Nanobody design against a Leptospira YCII-related domain-containing protein

The nanobody covers the face of a helix, with neighbouring loops and strands, on a YCII-related domain-containing protein from Leptospira. All structures and binding outcomes here come from computation, not measurement.

Target sequence: MMKKYLFLSVGFEKPTQEIMQAWGKWFSSIKDRLADSGGHFAIGREVTRKGTIQLPLDLNSITGYIIVNAENMDQAEEIARNCPIITSLKIFEIMSAKG

Starting nanobody: QVQLVESGGGSVQAGGSLRLSCAASGVTGFLFSMGWFRQAPGKQREFVAAIYLYFNYPYYADSVKGRFTITRDNAKNTMYLQMDSLKPEDTAVYYCNAREIISPDDEETYWGQGTQVTVSS

This is the structural model for those sequences.
Amino acid sequence: MMKKYLFLSVGFEKPTQEIMQAWGKWFSSIKDRLADSGGHFAIGREVTRKGTIQLPLDLNSITGYIIVNAENMDQAEEIARNCPIITSLKIFEIMSAKG
Amino acid sequence: QVQLVESGGGSVQAGGSLRLSCAASGVTGFLFSMGWFRQAPGKQREFVAAIYLYFNYPYYADSVKGRFTITRDNAKNTMYLQMDSLKPEDTAVYYCNAREIISPDDEETYWGQGTQVTVSS
Repeated sequence: MMKKYLFLSVGFEKPTQEIMQAWGKWFSSIKDRLADSGGHFAIGREVTRKGTIQLPLDLNSITGYIIVNAENMDQAEEIARNCPIITSLKIFEIMSAKG
Repeated sequence: QVQLVESGGGSVQAGGSLRLSCAASGVTGFLFSMGWFRQAPGKQREFVAAIYLYFNYPYYADSVKGRFTITRDNAKNTMYLQMDSLKPEDTAVYYCNAREIISPDDEETYWGQGTQVTVSS
């Protein structure tokens, strides 16, 4: 049974045409696994009990998301292996609602 | 099959503005870019602007930079080209373009029917 995995891209660099094309090729290689092709984030804020913090946009920032279908975490990692990452790609299994 | 439906062309005097729209339907693969090309009589088709979908990042030909703005409505798979400060040399048939990736080594390019933009002096 397929599970859903959230991929969070980490790291910001201003996109070049070459980077965008590399992402396009990667998306094509995983298109049958995509549950949500996601998107790149603009501005971010963090709301805490003490107030709101502006999130930075640097090499350690979370910059986008994708959701993929995979049988397990090992397969999700395999899907991620060729991603043209900047800093890293964080992978989380999304817990399914009991149907 | 991806289908592209264009609208918004027409005639305007120099210095005027037009807004083109292109709606995509029938997408079954990954649609990674949408854009505009134009072709004036007797000339080759030339790139105008594109937007890469995951990055939502616009890219412009030098000849239109600062005057044209490309945007996308993510919810509708619809792309817009706002054309300001139009000049007679902008007169052309404008074609919506979409690039769908079928596999890493196989992509399809789709074209709209074209819409005439005429800028008179």

Residues are numbered sequentially along each chain, not by an antibody scheme. Each trial makes replacements in the template, the best nanobody so far.

Trial 1 changes isoleucine 101 to phenylalanine in CDR3, where the isoleucine rests on the target's Gly24 and Ser28. The design is predicted to bind far more tightly and becomes the template. The ring also reaches the target's Gln21 and Lys25, and the binder's Asp105 gains a salt bridge with that lysine. Glycine leaves the helix surface open, which probably suits a broad, flat ring.

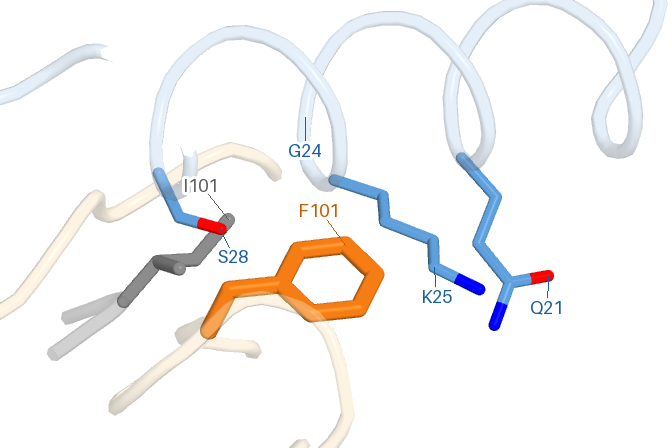
Isoleucine 101 to phenylalanine, with the old side chain gray, the new one orange and target Gln21, Gly24, Lys25 and Ser28 blue. Each close-up shows one of several predicted models, with close polar atoms joined by dashes; the text counts only contacts that most of the models share.

Trial 2 changes phenylalanine 32 to valine, tyrosine 59 to leucine and serine 103 to leucine. Phe32, in CDR1, lies against the target's Gln21 and Gly24, while the others graze its Gln17 and Ser28, respectively. The set is predicted to impair binding and is dropped. Val32 hardly reaches the helix and Leu59 has no lasting contact. Losing the ring at 32 is a plausible cause, though untested alone.

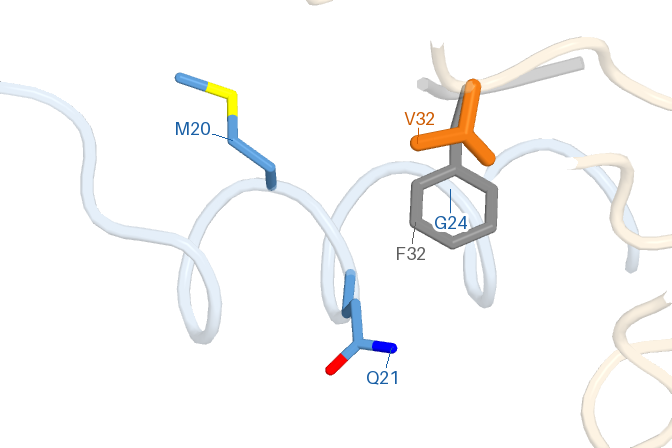
Phenylalanine 32 to valine, beside target Met20, Gln21 and Gly24.

Trial 3 changes phenylalanine 30 to tyrosine, arginine 99 to glutamate and phenylalanine 101 to glutamine. Both rings lie on the target helix around Gly24, and Arg99 brushes its Gln21. By the model, this design is less likely to bind, so the template stays. Tyr30 loses the target's Ser28, Gln101 loses its Gln21, and the salt bridge disappears. Flexible, polar glutamine may cover the helix less well than a ring.

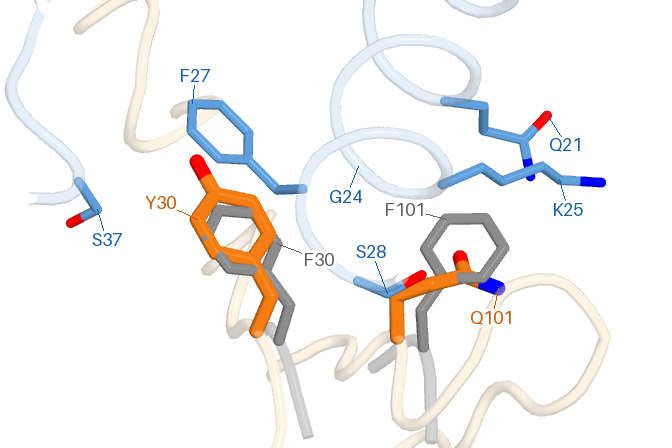
Phenylalanine 101 to glutamine and phenylalanine 30 to tyrosine, near target Gly24, Phe27 and Ser28.

Trial 4 changes phenylalanine 55 to alanine, proline 104 to tyrosine and aspartate 105 to glutamate. Phe55, in CDR2, contacts the target's Met20, Trp23 and His40. Pro104 meets its Lys25, Ser28 and Ser29, and Asp105 forms the salt bridge. Weaker binding is predicted, and none is kept. Ala55 retains only Met20 and Glu105 loses the bridge, losses that may outweigh Tyr104's new backbone hydrogen bond to Ser28.

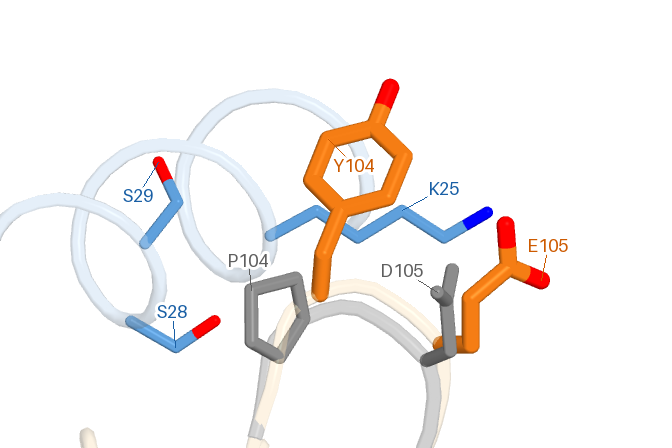
Proline 104 to tyrosine and aspartate 105 to glutamate, beside target Lys25, Ser28 and Ser29.

Trial 5 changes threonine 28 to glutamate, tyrosine 54 to leucine and proline 104 to glutamine. Thr28 skims the target's Lys31, and Pro104 sits on the helix. Tyr54 nestles among the target's Trp23, Phe27, Gly38, Gly39, His40 and Ile66, hydrogen bonding to the backbones of its His40 and Tyr65. The design is far less likely to bind, by the model, and is discarded. It cannot be placed reliably on the target. Losing Tyr54 is the leading suspect, since leucine has neither its ring nor its hydroxyl.

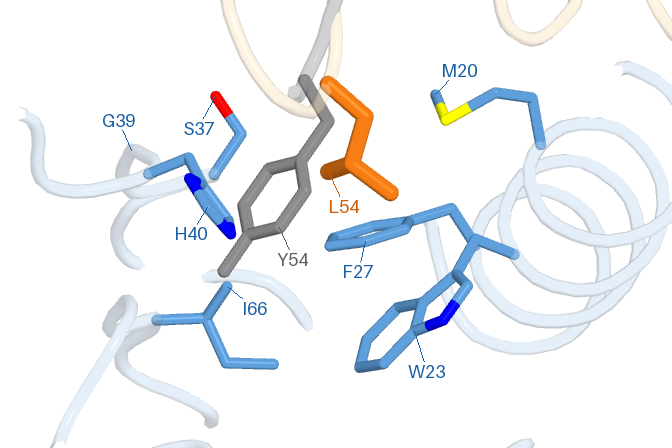
Tyrosine 54 to leucine, among target Trp23, Phe27, His40 and Ile66.

Trial 6 changes phenylalanine 32 to tyrosine, leucine 53 to valine and serine 103 to threonine. Phe32 contacts the target's Gln21 and Gly24, Leu53 has no regular partner, and Ser103 grazes the target's Ser28. The combination is predicted to improve binding and becomes the template. Contacts at these positions hold, while Tyr54 gains a hydrogen bond to the target's Ser9 and Phe55 reaches its Ile19. CDR2 may sit better, but no single replacement can be credited.

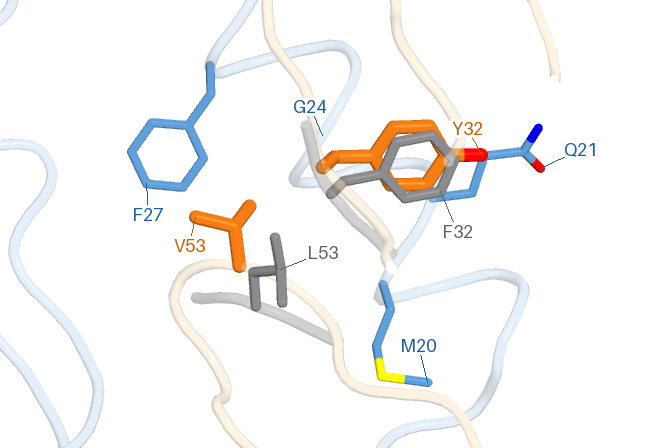
Phenylalanine 32 to tyrosine and leucine 53 to valine, near target Met20, Gln21, Gly24 and Phe27.

Trial 7 changes arginine 99 to leucine, at a CDR3 position that just touches the target's Gln21. Predicted binding is about the same, and the template stays. Leu99 makes no steady contact, so the arginine's touch probably matters little.

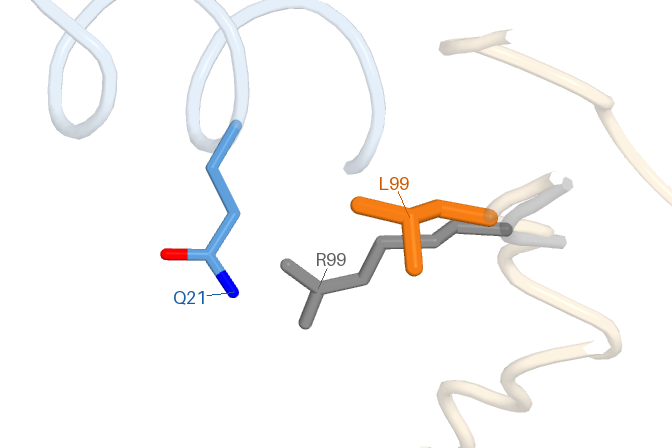
Arginine 99 to leucine, beside target Gln21.

Trial 8 changes glycine 29 to leucine, tyrosine 32 to methionine and phenylalanine 101 to isoleucine. Gly29 skims the target's Lys31, and both rings cover its Gln21 and Gly24. The design is predicted to bind much more weakly and is set aside. Met32 loses contact, and Ile101 keeps only Gly24. Together with trial 1, this suggests that the helix favors aromatic cover.

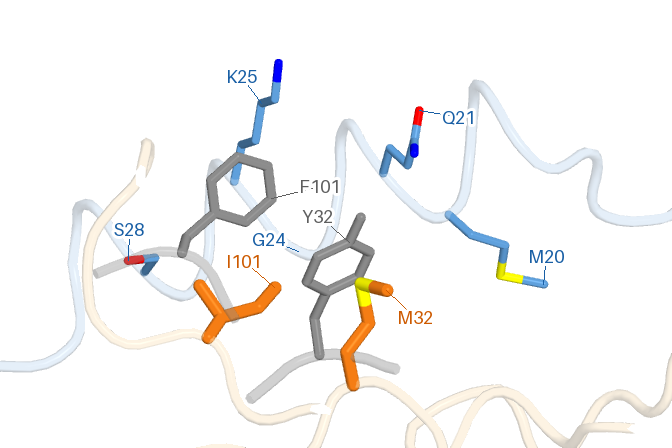
Phenylalanine 101 to isoleucine and tyrosine 32 to methionine, near target Gln21, Gly24, Lys25 and Ser28.

Trial 9 changes isoleucine 102 to proline, at a CDR3 position now without lasting target contact. The model finds this design more likely to bind, and it becomes the template. Pro102 only brushes the target's Ser28, and contacts elsewhere are both gained and lost. They offer no clear explanation, though proline may stiffen the loop in a useful shape.

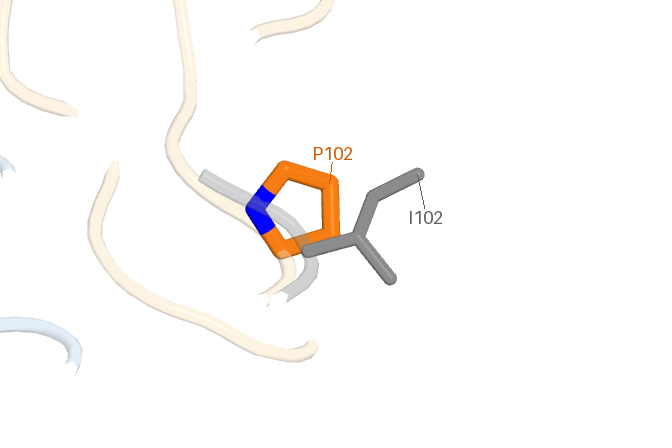
Isoleucine 102 to proline, with no target residue close enough to draw.

Trial 10 changes threonine 28 to tyrosine in CDR1, where Thr28 makes a backbone hydrogen bond to the target's Lys31. This is predicted to impair binding, so threonine stays. The bond survives, but the binder's Tyr59 loses one to the backbone of the target's Pro15. The added bulk may shift the binder without finding a partner.

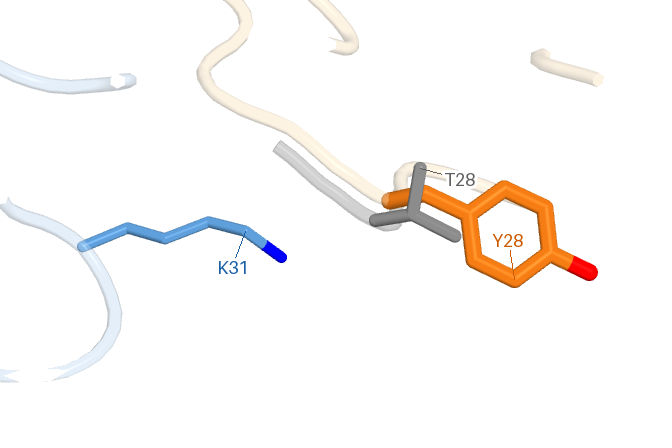
Threonine 28 to tyrosine, beside target Lys31.

Trial 11 changes phenylalanine 30 to glycine, tyrosine 52 to valine and threonine 103 to valine. Phe30 covers the target's Gly24, Phe27 and Ser28, Tyr52 meets its Met20, and Thr103 grazes Ser28. Far weaker binding is predicted, and the template is unchanged. Both valines keep those contacts, but Gly30 merely brushes the target's Ser37. Uncovering the helix probably contributes.

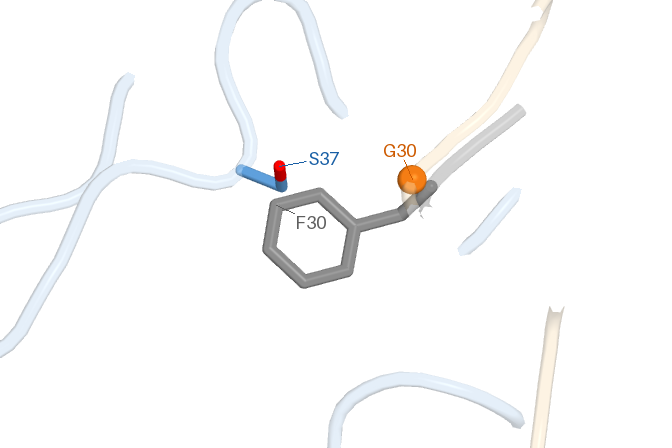
Phenylalanine 30 to glycine near target Ser37, with the old binder laid onto the new pose.

Trial 12 changes phenylalanine 30 to tyrosine, leucine 31 to isoleucine and aspartate 106 to glutamate. Only Phe30 has steady contacts, with the target's Gly24, Phe27 and Ser28. The design is predicted to bind more tightly and becomes the template. Tyr30 keeps those partners, Tyr52 gains the target's Pro15 and a hydrogen bond to its Gln17 backbone, and Phe55 reaches its Ile86. The gain may be indirect and cannot be assigned to Tyr30, which also appeared in trial 3.

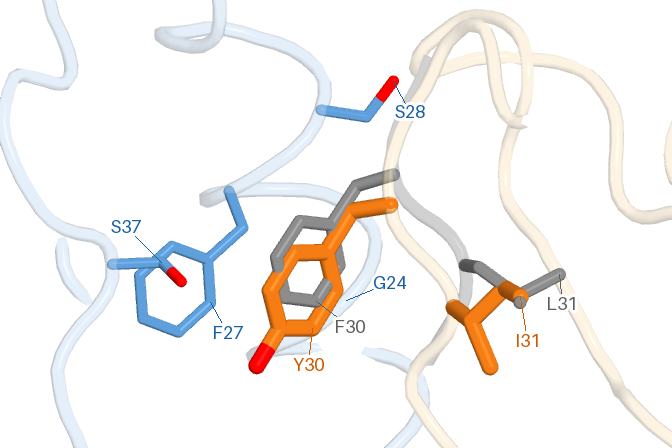
Phenylalanine 30 to tyrosine and leucine 31 to isoleucine, near target Gly24, Phe27, Ser28 and Ser37.

Trial 13 changes tyrosine 30 to phenylalanine, tyrosine 32 to phenylalanine and phenylalanine 101 to isoleucine. These rings surround the target's Gly24. By the model, the design is much less likely to bind, and it is dropped. Phe30 loses the target's Ser28, Phe32 loses its Gly24, and Tyr54's bond to its Ser9 goes. Ile101 keeps the ring's partners, yet trial 1 suggests that it fits them less well.

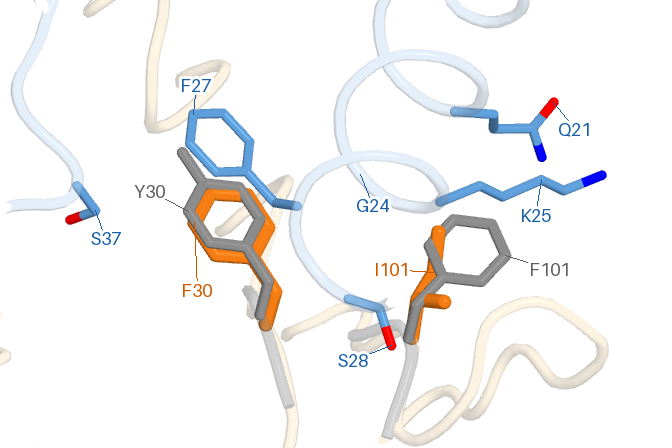
Phenylalanine 101 to isoleucine and tyrosine 30 to phenylalanine, near target Gly24, Lys25, Phe27 and Ser28.

Trial 14 changes arginine 99 to histidine, where the arginine now hydrogen bonds to the target's Gln17. Predicted binding hardly moves, and the template stays. His99 makes no steady contact, but the binder's Tyr32 and Tyr52 gain bonds to Gln17, perhaps compensating.

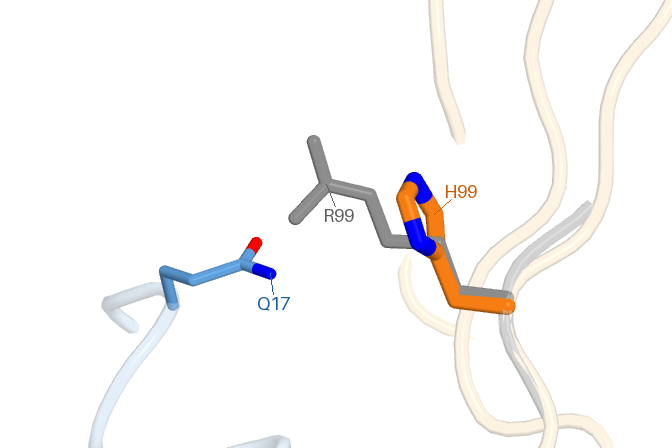
Arginine 99 to histidine, beside target Gln17.

Trial 15 changes threonine 103 to serine, at a position grazing the target's Ser28. The design is about as likely to bind, by the model, and threonine is retained. Serine grazes the same residue, so threonine's extra methyl group seems unimportant.

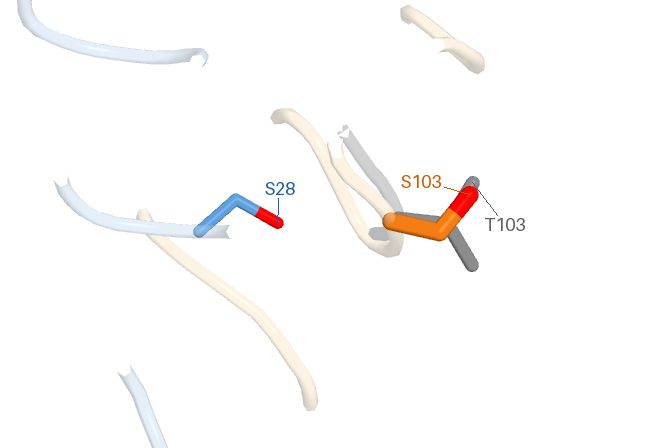
Threonine 103 to serine, beside target Ser28.

Trial 16 changes arginine 99 to leucine, this time starting from an arginine bonded to the target's Gln17. Binding is predicted to be essentially unchanged, so the template stays. Leu99 just touches Gln17, while Tyr32 and Tyr52 again bond to it. The positive charge appears dispensable.

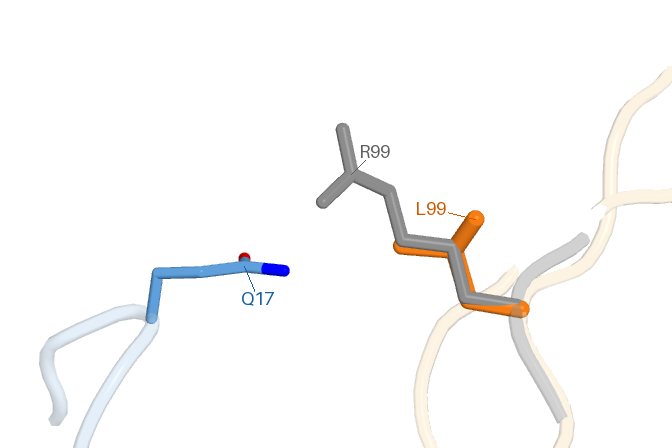
Arginine 99 to leucine, next to target Gln17.

The best design comes from trial 12. It carries Tyr30, Ile31, Tyr32, Val53, Phe101, Pro102, Thr103 and Glu106, and is predicted to bind far more tightly than the start, with a confidently modelled interface.

Final nanobody: QVQLVESGGGSVQAGGSLRLSCAASGVTGYIYSMGWFRQAPGKQREFVAAIYVYFNYPYYADSVKGRFTITRDNAKNTMYLQMDSLKPEDTAVYYCNAREFPTPDEEETYWGQGTQVTVSS

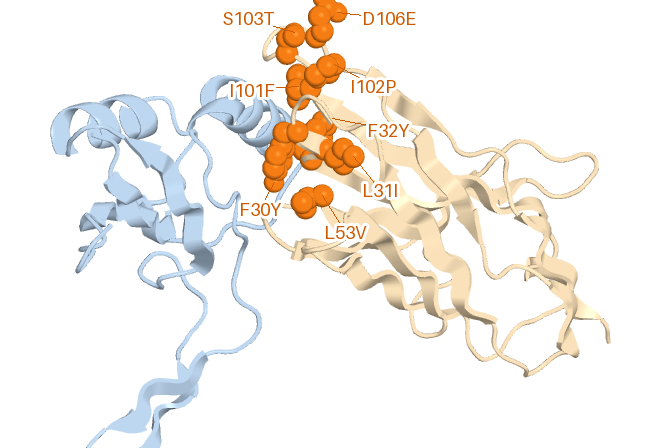
The final complex, target pale blue and binder pale orange, with side chains that differ from the start as orange spheres.

The predictions favor aromatic side chains at binder positions 30, 32 and 101, covering the target helix around Gly24, with the clearest evidence for Phe101. In CDR2 they favor keeping Tyr54, whose ring meets the target's Trp23 and Phe27 while it hydrogen bonds to Ser9, His40 and Tyr65, and Phe55 against the target's Met20 and Trp23. The binder's Tyr52 and Tyr57 extend the cover around the target's Pro15. Proline is favored at 102, position 99 tolerates leucine or histidine, and 103 accepts serine or threonine. The predictions argue against tyrosine at 28 and against trading interface rings for smaller or nonaromatic side chains, although most such trades were tested only in combination.